Side-chain swaps in a minibinder against an Iamia nuclear transport factor 2 family protein

The target was a nuclear transport factor 2 family protein from Iamia.

Target sequence: MPTPEPTDVTAALWDAVYAHDWDRIASHLGDEAIYLDVPTGPSTAAVGPKAIVGRLQLGLEPLAGHEHIEGRVVCTGDVVMVEHAERWIWGTGEEVVLPFCSVHRVEGDRVVLWKDYWNYGTLLDAAPEWWKERLFSADLWWLTDVTGDPRL

Starting binder sequence: DDDDKEKKELKFKLFKILYRLAFFFGGDADKDDDDDPDDDEVKEYRELKREVRAALRLMSRDDGLDPDDLKELLEALENLMDRVREYRRRRRRR

Folding the sequences together gives this model.
């Protein structure tokens, strides 16, 4: 009944991500939530729970292991910044630890802005060619250009 | 309006190609660049990298381009995509 703290909302979102619980991920996102990876920028974002889940599934669903390495959380007003890392494990034996920073804006009990800052070169160096080929050939139905959107 | 809708559809196709091309840049390629006496593969990689980098800068540019300009750009990027795909295919066979 009470409005949750922004940090509780983002913690629940990340719990859902590492559980690969796509319905629960969607339940934590606003109807017009913006997700983007900073290395590829706002021209290739996903908007809304369905698109965001589709984008996340593209990279994460093939993994054999996906583990959260929690770190520092800072919150001011409705903005939460999370310093963390994650371990990706592919079934073919490749493994990488990816440090990243996430910036969220929370409204009520929903995340409405989600930006991930990371070094995609680290991922691409470690990832197997079959995984990169899947992304290179994927149907990018979720892709939305939000460049210049004032919500960013 | 109809012009804005057409531009949006063309940009959607263009940004999909640019997103795929972003996965061409792998890791520490520049850091691992050595003085291999056979530099044909290194030259091809550097040329493709330069072209992909130039194409990615379009993601931030003013979109004063009309639909005919966007169609021409889309055609050029589709050709670049084919070259990148062919390069990746040849590299895996070695």
């Amino acid at each position: 009944m009470p409005t949750p703290e922004p940090t509780d909302v983002t913690a629940a979102l990340w719990d859902a991500v590492y559980a690969h619980d796509w319905d629960r991920i969607a339940s934590h996102l606003g109807d017009e939530a913006i997700y983007l990876d900073v290395p590829t920028g706002p021209s290739t974002a996903a908007v809304g729970p369905k698109a965001i889940v589709g984008r996340l599934q593209l990279g994460l669903e093939p993994l054999a292991g996906h583990e959260h390495i929690e770190g520092r959380v800072v919150c001011t007003g409705d903005v939460v910044m999370v310093e963390h890392a994650e371990r990706w494990i592919w079934g073919t034996g490749e493994e990488v630890v990816l440090p990243f920073c996430s910036v969220h804006r929370v409204e009520g009990d929903r995340v409405v802005l989600w930006k991930d800052y990371w070094n995609y070169g680290t991922l691409l160096d470690a990832a197997p060619e079959w995984w990169k080929e899947r992304l290179f050939s994927a149907d990018l139905w979720w892709l939305t250009d939000v460049t210049g959107d004032p919500r960013l | 309006d109809d012009d804005d809708k057409e531009k949006k559809e063309l940009k959607f196709k263009l940004f999909k190609i640019l997103y795929r091309l972003a996965f061409f840049f792998g890791g520490d390629a520049d850091k691992d660049d050595d003085d291999d006496p056979d530099d044909d593969e290194v030259k091809e990689y550097r040329e493709l990298k330069r072209e992909v980098r130039a194409a990615l800068r379009l993601m931030s540019r003013d979109d004063g381009l009309d639909p005919d300009d966007l169609k021409e750009l889309l055609e050029a990027l589709e050709n670049l995509m084919d070259r990148v795909r062919e390069y990746r295919r040849r590299r895996r066979r070695r």

All structures and effects on binding described here were predicted by computation, and none was measured in a laboratory.

The first mutant, F15->N in the binder's first helix, left predicted affinity about the same. F15 had rested against target S43 and D145, whereas N15 hydrogen-bonded to D145. Binder K11 also gained a salt bridge to that aspartate, so polar contacts may have offset the lost packing. The starting design remained the parent, the basis for further swaps.

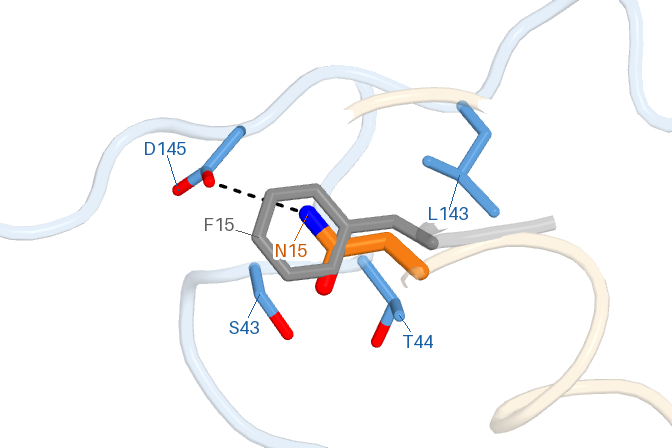
F15->N beside target S43 and D145, with the old side chain in gray, the new one in orange and target residues in blue. These views use one predicted model apiece and draw its polar contacts as dashes; only those that persist from model to model count as bonds in the text.

Together, Y19->F, A22->E and F25->Y were predicted to diminish binding. In the parent, Y19 lay against target T40, T44, L140, W142 and L143, while its helix neighbors A22 and F25 only grazed the target. The mutant could not be placed reliably, leaving the responsible swap unknown.

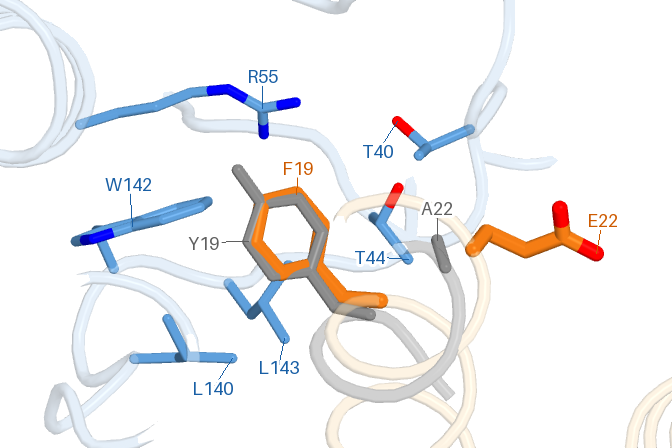
Y19->F and A22->E with target T40, T44, L140 and W142.

Predicted affinity decreased with L21->M alone. This first-helix leucine had no consistent target contact and the mutant's binding mode was uncertain, so contacts did not explain the loss.

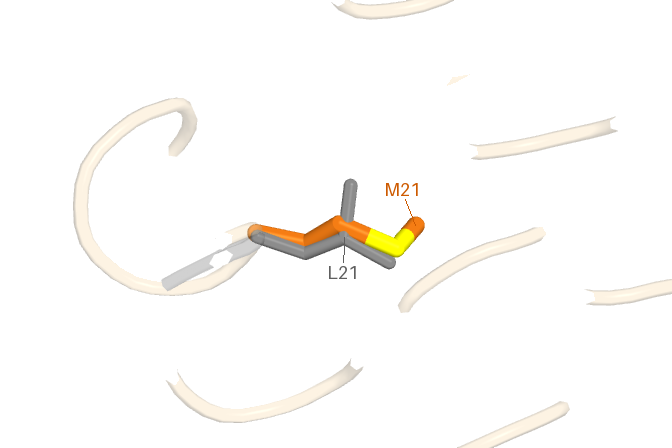
L21->M, with no target residue near enough to draw.

A mutant carrying Y19->F, A22->K and R88->M was predicted to bind more tightly and became the parent. Without the hydroxyl, F19 kept most of the tyrosine's partners and added target R55 and L58, plausibly suiting this largely nonpolar pocket. The longer K22 reached target T40 and Y120. In the third helix, M88 gave up salt bridges to target E129 and E133 but lay against E133 and F136. No swap could be credited alone, although the contrast with the earlier F19 mutant suggested that the accompanying swaps mattered.

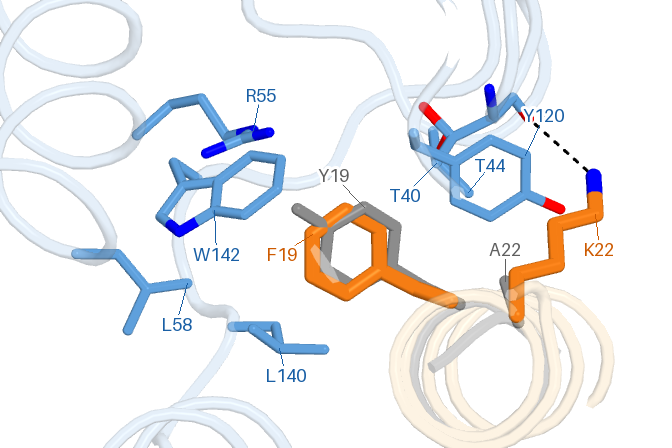
Y19->F and A22->K with target T40, R55, L58 and Y120.

Combining K16->I, F19->T and V84->F sharply decreased predicted affinity. Binder K16 had touched target L140, and third-helix V84 had touched target F136. No dependable complex emerged, but threonine may have been too small and polar to replace the ring in the pocket.

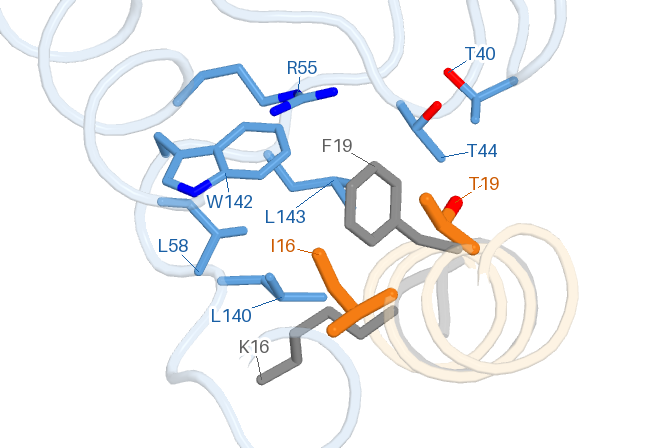
F19->T and K16->I laid onto the parent's pose, near target T44, L58, L140 and W142.

The mutant with F19->V, D28->R and V84->L was predicted to bind far more weakly. Binder loop residue D28 had only brushed target N119, G121 and D125. Valine kept position 19 nonpolar but lacked the ring's reach, a possible cause that remained unconfirmed without a reliable structure.

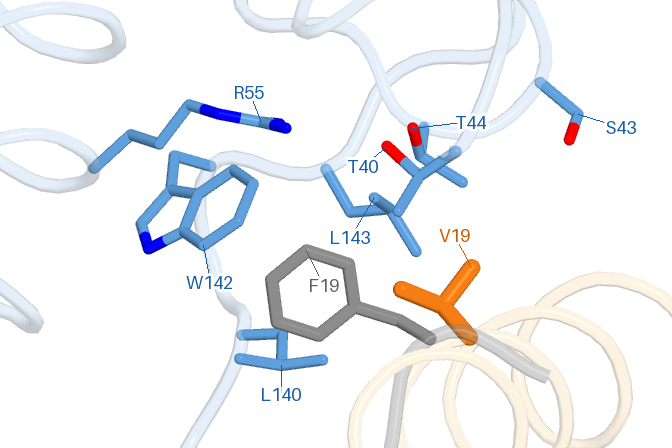
F19->V with target T44, R55, L140 and W142.

F12->M, F24->K and V84->K were predicted to diminish binding greatly. Binder F12 had covered target L143, while F24 and V84 both met target F136. The new contacts could not be resolved, but two lysines would probably make poor neighbors for that aromatic ring, especially with target K132 nearby.

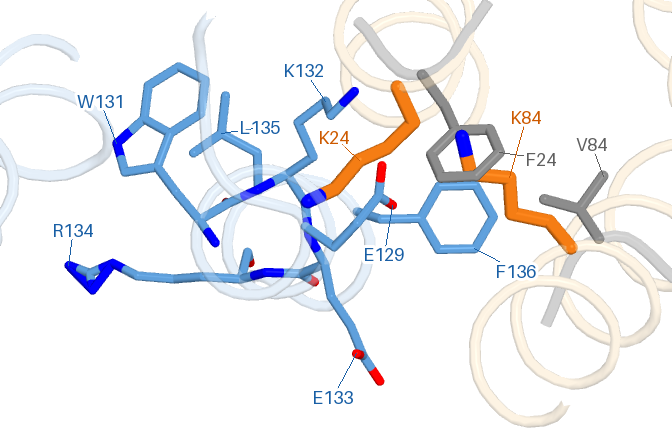
F24->K and V84->K laid onto the parent's pose, near target K132 and F136.

Predicted affinity increased with F15->N, D35->E and V52->A, and all three were carried forward. In place of the phenylalanine's packing, N15 hydrogen-bonded to target D145 and the backbone of S43 while staying against that serine. Binder positions 35, in a loop, and 52, in the second helix, had no lasting target contact before or after. Since F15->N alone had been neutral in the starting design, the gain may have depended on indirect effects of these swaps or on the changed parent.

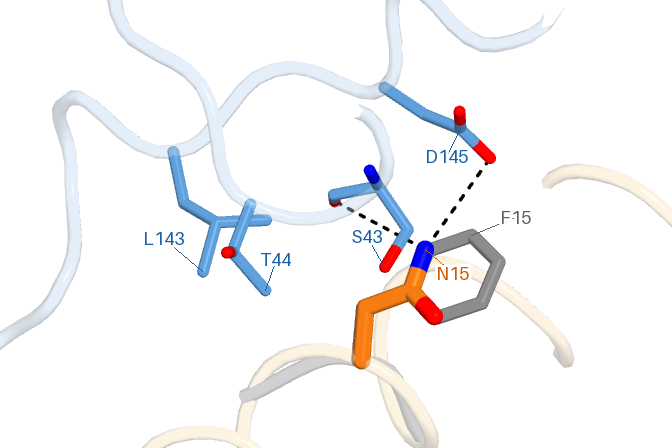
F15->N with target S43, T44, L143 and D145.

With F19->A, D28->E and R91->L, the binder was predicted to bind more weakly. A19 retained only target L143 from the ring's pocket, E28 lost a backbone hydrogen bond to target D125, and third-helix L91 lost salt bridges to target E129 and E133. The binder also shifted, and its F12, N15 and K16 each lost a contact, consistent with F19 having anchored the first helix.

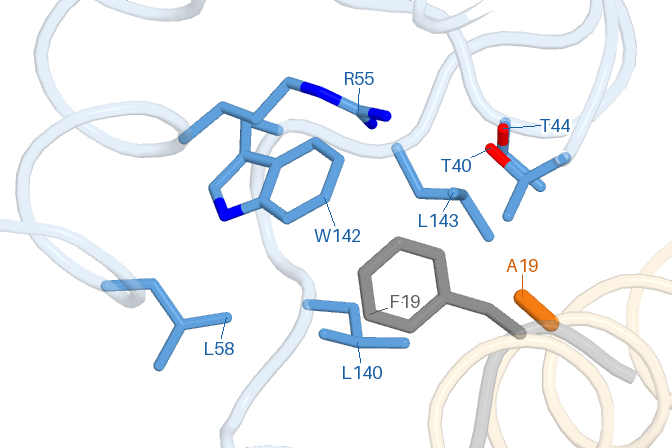
F19->A with target T44, L58, W142 and L143.

The swaps R20->G, F23->I and R85->K decreased predicted affinity. Binder R20 had hydrogen-bonded to the target backbone at F136 and A138 and leaned on F136 and L140. Glycine surrendered nearly all of this and may also have loosened the helix. I23 met target K132 and L135 in place of the ring's broader patch, while K85 drew closer to target F136.

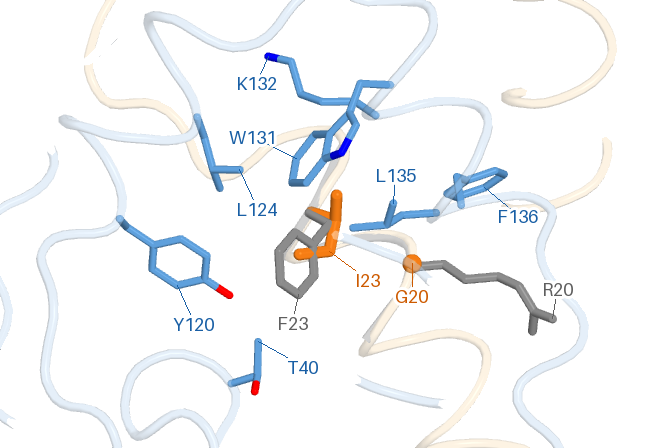
F23->I and R20->G with target L124, K132, L135 and F136.

Weaker binding was predicted for F23->L, F24->L and R91->K. L23 kept target L135 and gained a backbone hydrogen bond to target Y120, but no longer reached T40, W118, L124 or W131. L24 lost target E133, and K91 failed to maintain the arginine's salt bridges. This mutant did not reveal which loss mattered.

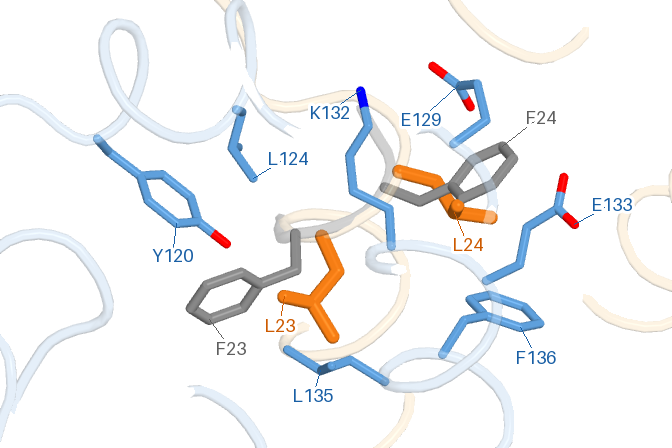
F23->L and F24->L with target Y120, E133, L135 and F136.

On its own, F23->A was predicted to boost binding, and this mutant became the parent. The ring had contacted target T40, W118, L124, W131 and L135, whereas alanine touched only L135, and binder F24 now reached target E129. The small, helix-favoring residue may have let its neighbors settle better. The result also suggested that losing this ring was not in itself what had hurt the previous two mutants.

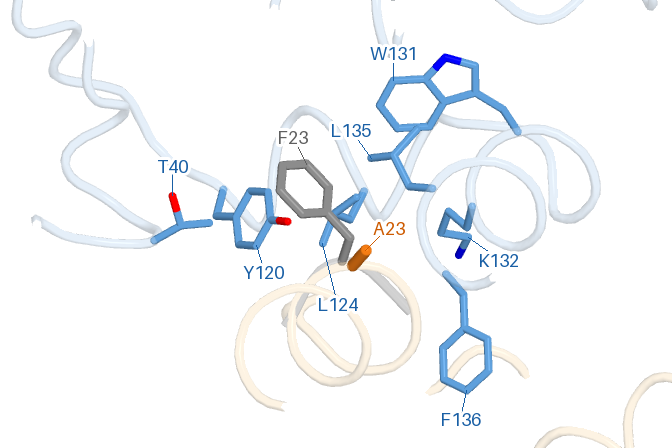
F23->A with target T40, L124, W131 and L135.

Predicted affinity decreased steeply with L21->H, K22->D and A29->W. Binder K22 had lain along target T40 and Y120 and hydrogen-bonded to the backbone of P39, while the backbone of binder A29 bonded to target D125. The mutant had no trustworthy placement, but a short, acidic aspartate would be unlikely to reproduce the lysine's reach or hydrogen bond.

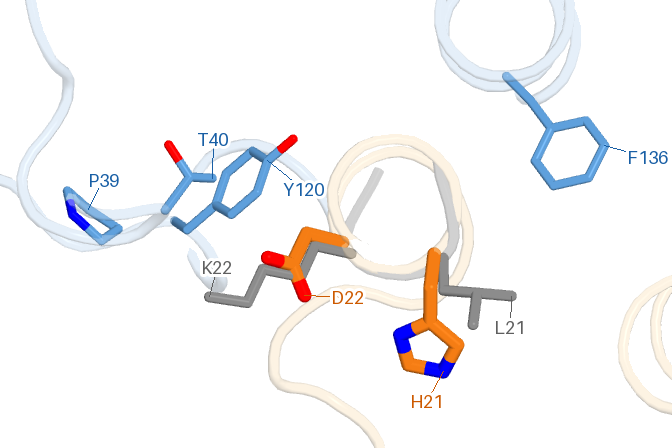
K22->D and L21->H with target P39, T40, Y120 and F136.

N15->M, F19->W and the reversion A23->F were together predicted to diminish binding. M15 lost the hydrogen bond to target D145, and binder K22 lost its bond to target P39. W19 occupied much the same pocket as before. Restoring F23 undid a favorable swap, so the tryptophan was not necessarily at fault.

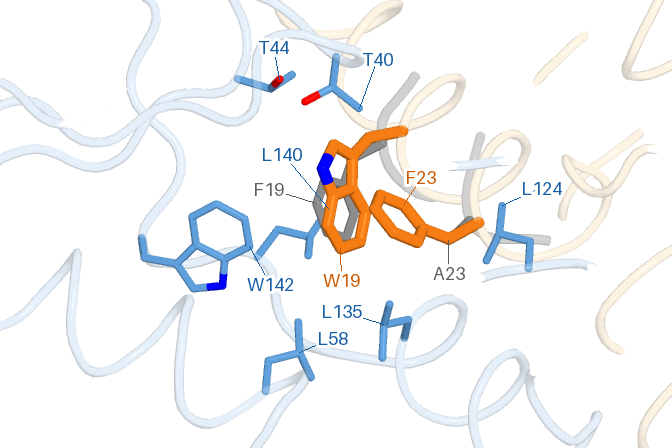
F19->W and A23->F with target T40, L58, L135 and W142.

The single swap F24->L made little difference to predicted binding and was not kept. Leucine preserved contact with target K132, E133 and F136 but not E129, while binder K31 gained a hydrogen bond to the backbone of target D125. An aliphatic side chain thus appeared sufficient at position 24.

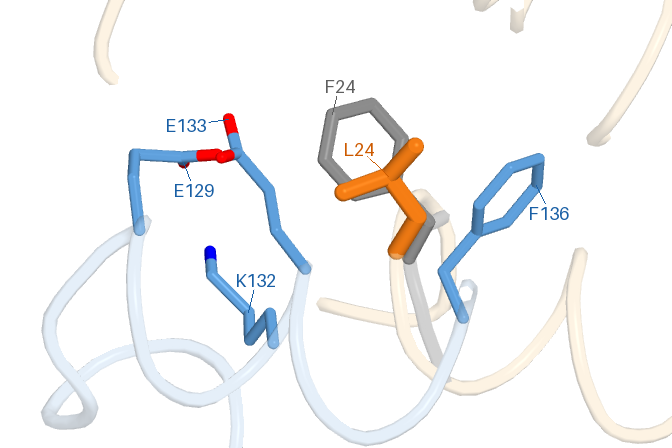
F24->L with target E129, K132, E133 and F136.

The mutant bearing F19->K, L21->Y and A29->R was predicted to bind much more weakly. In the parent, L21 had scarcely reached target F136, and A29 bound through its backbone. No credible arrangement was obtained, though putting a charge into the nonpolar pocket beside target R55 was a plausible cause.

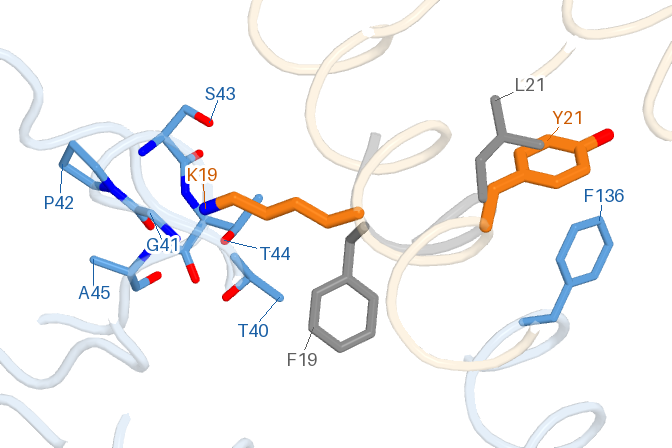
F19->K and L21->Y laid onto the parent's pose, near target T40, S43, T44 and F136.

The best design was therefore the parent established by F23->A. It also carried F15->N, Y19->F, A22->K, D35->E, V52->A and R88->M, and was predicted to bind far more tightly than the starting design, through a confidently modelled interface.

Final binder sequence: DDDDKEKKELKFKLNKILFRLKAFFGGDADKDDDEDPDDDEVKEYRELKREARAALRLMSRDDGLDPDDLKELLEALENLMDRVREYMRRRRRR

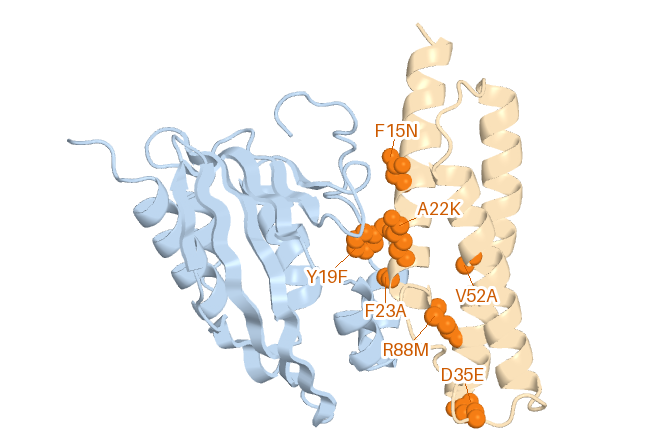
The final complex, with the target in pale blue, the binder in pale orange and side chains that differ from the start as orange spheres.

Overall, the predictions favored a first helix with phenylalanine at position 19, facing target T44, R55, L58, L135, L140 and W142. Beside it they favored the long hydrogen-bond donors R20 and K22, which reached the target backbone, and a small alanine at 23. Binder position 15 accepted asparagine or phenylalanine, and position 24 phenylalanine or leucine. Nonpolar binder residues F24, M81, V84 and M88 surrounded target F136. At the edges, binder F12 and K16 covered target L143 and L140, the binder's loop backbone at 28 and 29 bonded to target D125, and binder R91 and R92 paired with target E129 and E133. The predictions disfavored methionine at binder position 21 and, on the less certain evidence of combined swaps, small or charged residues at 19, glycine at 20, acidic residues at 22 and lysines at 24 and 84.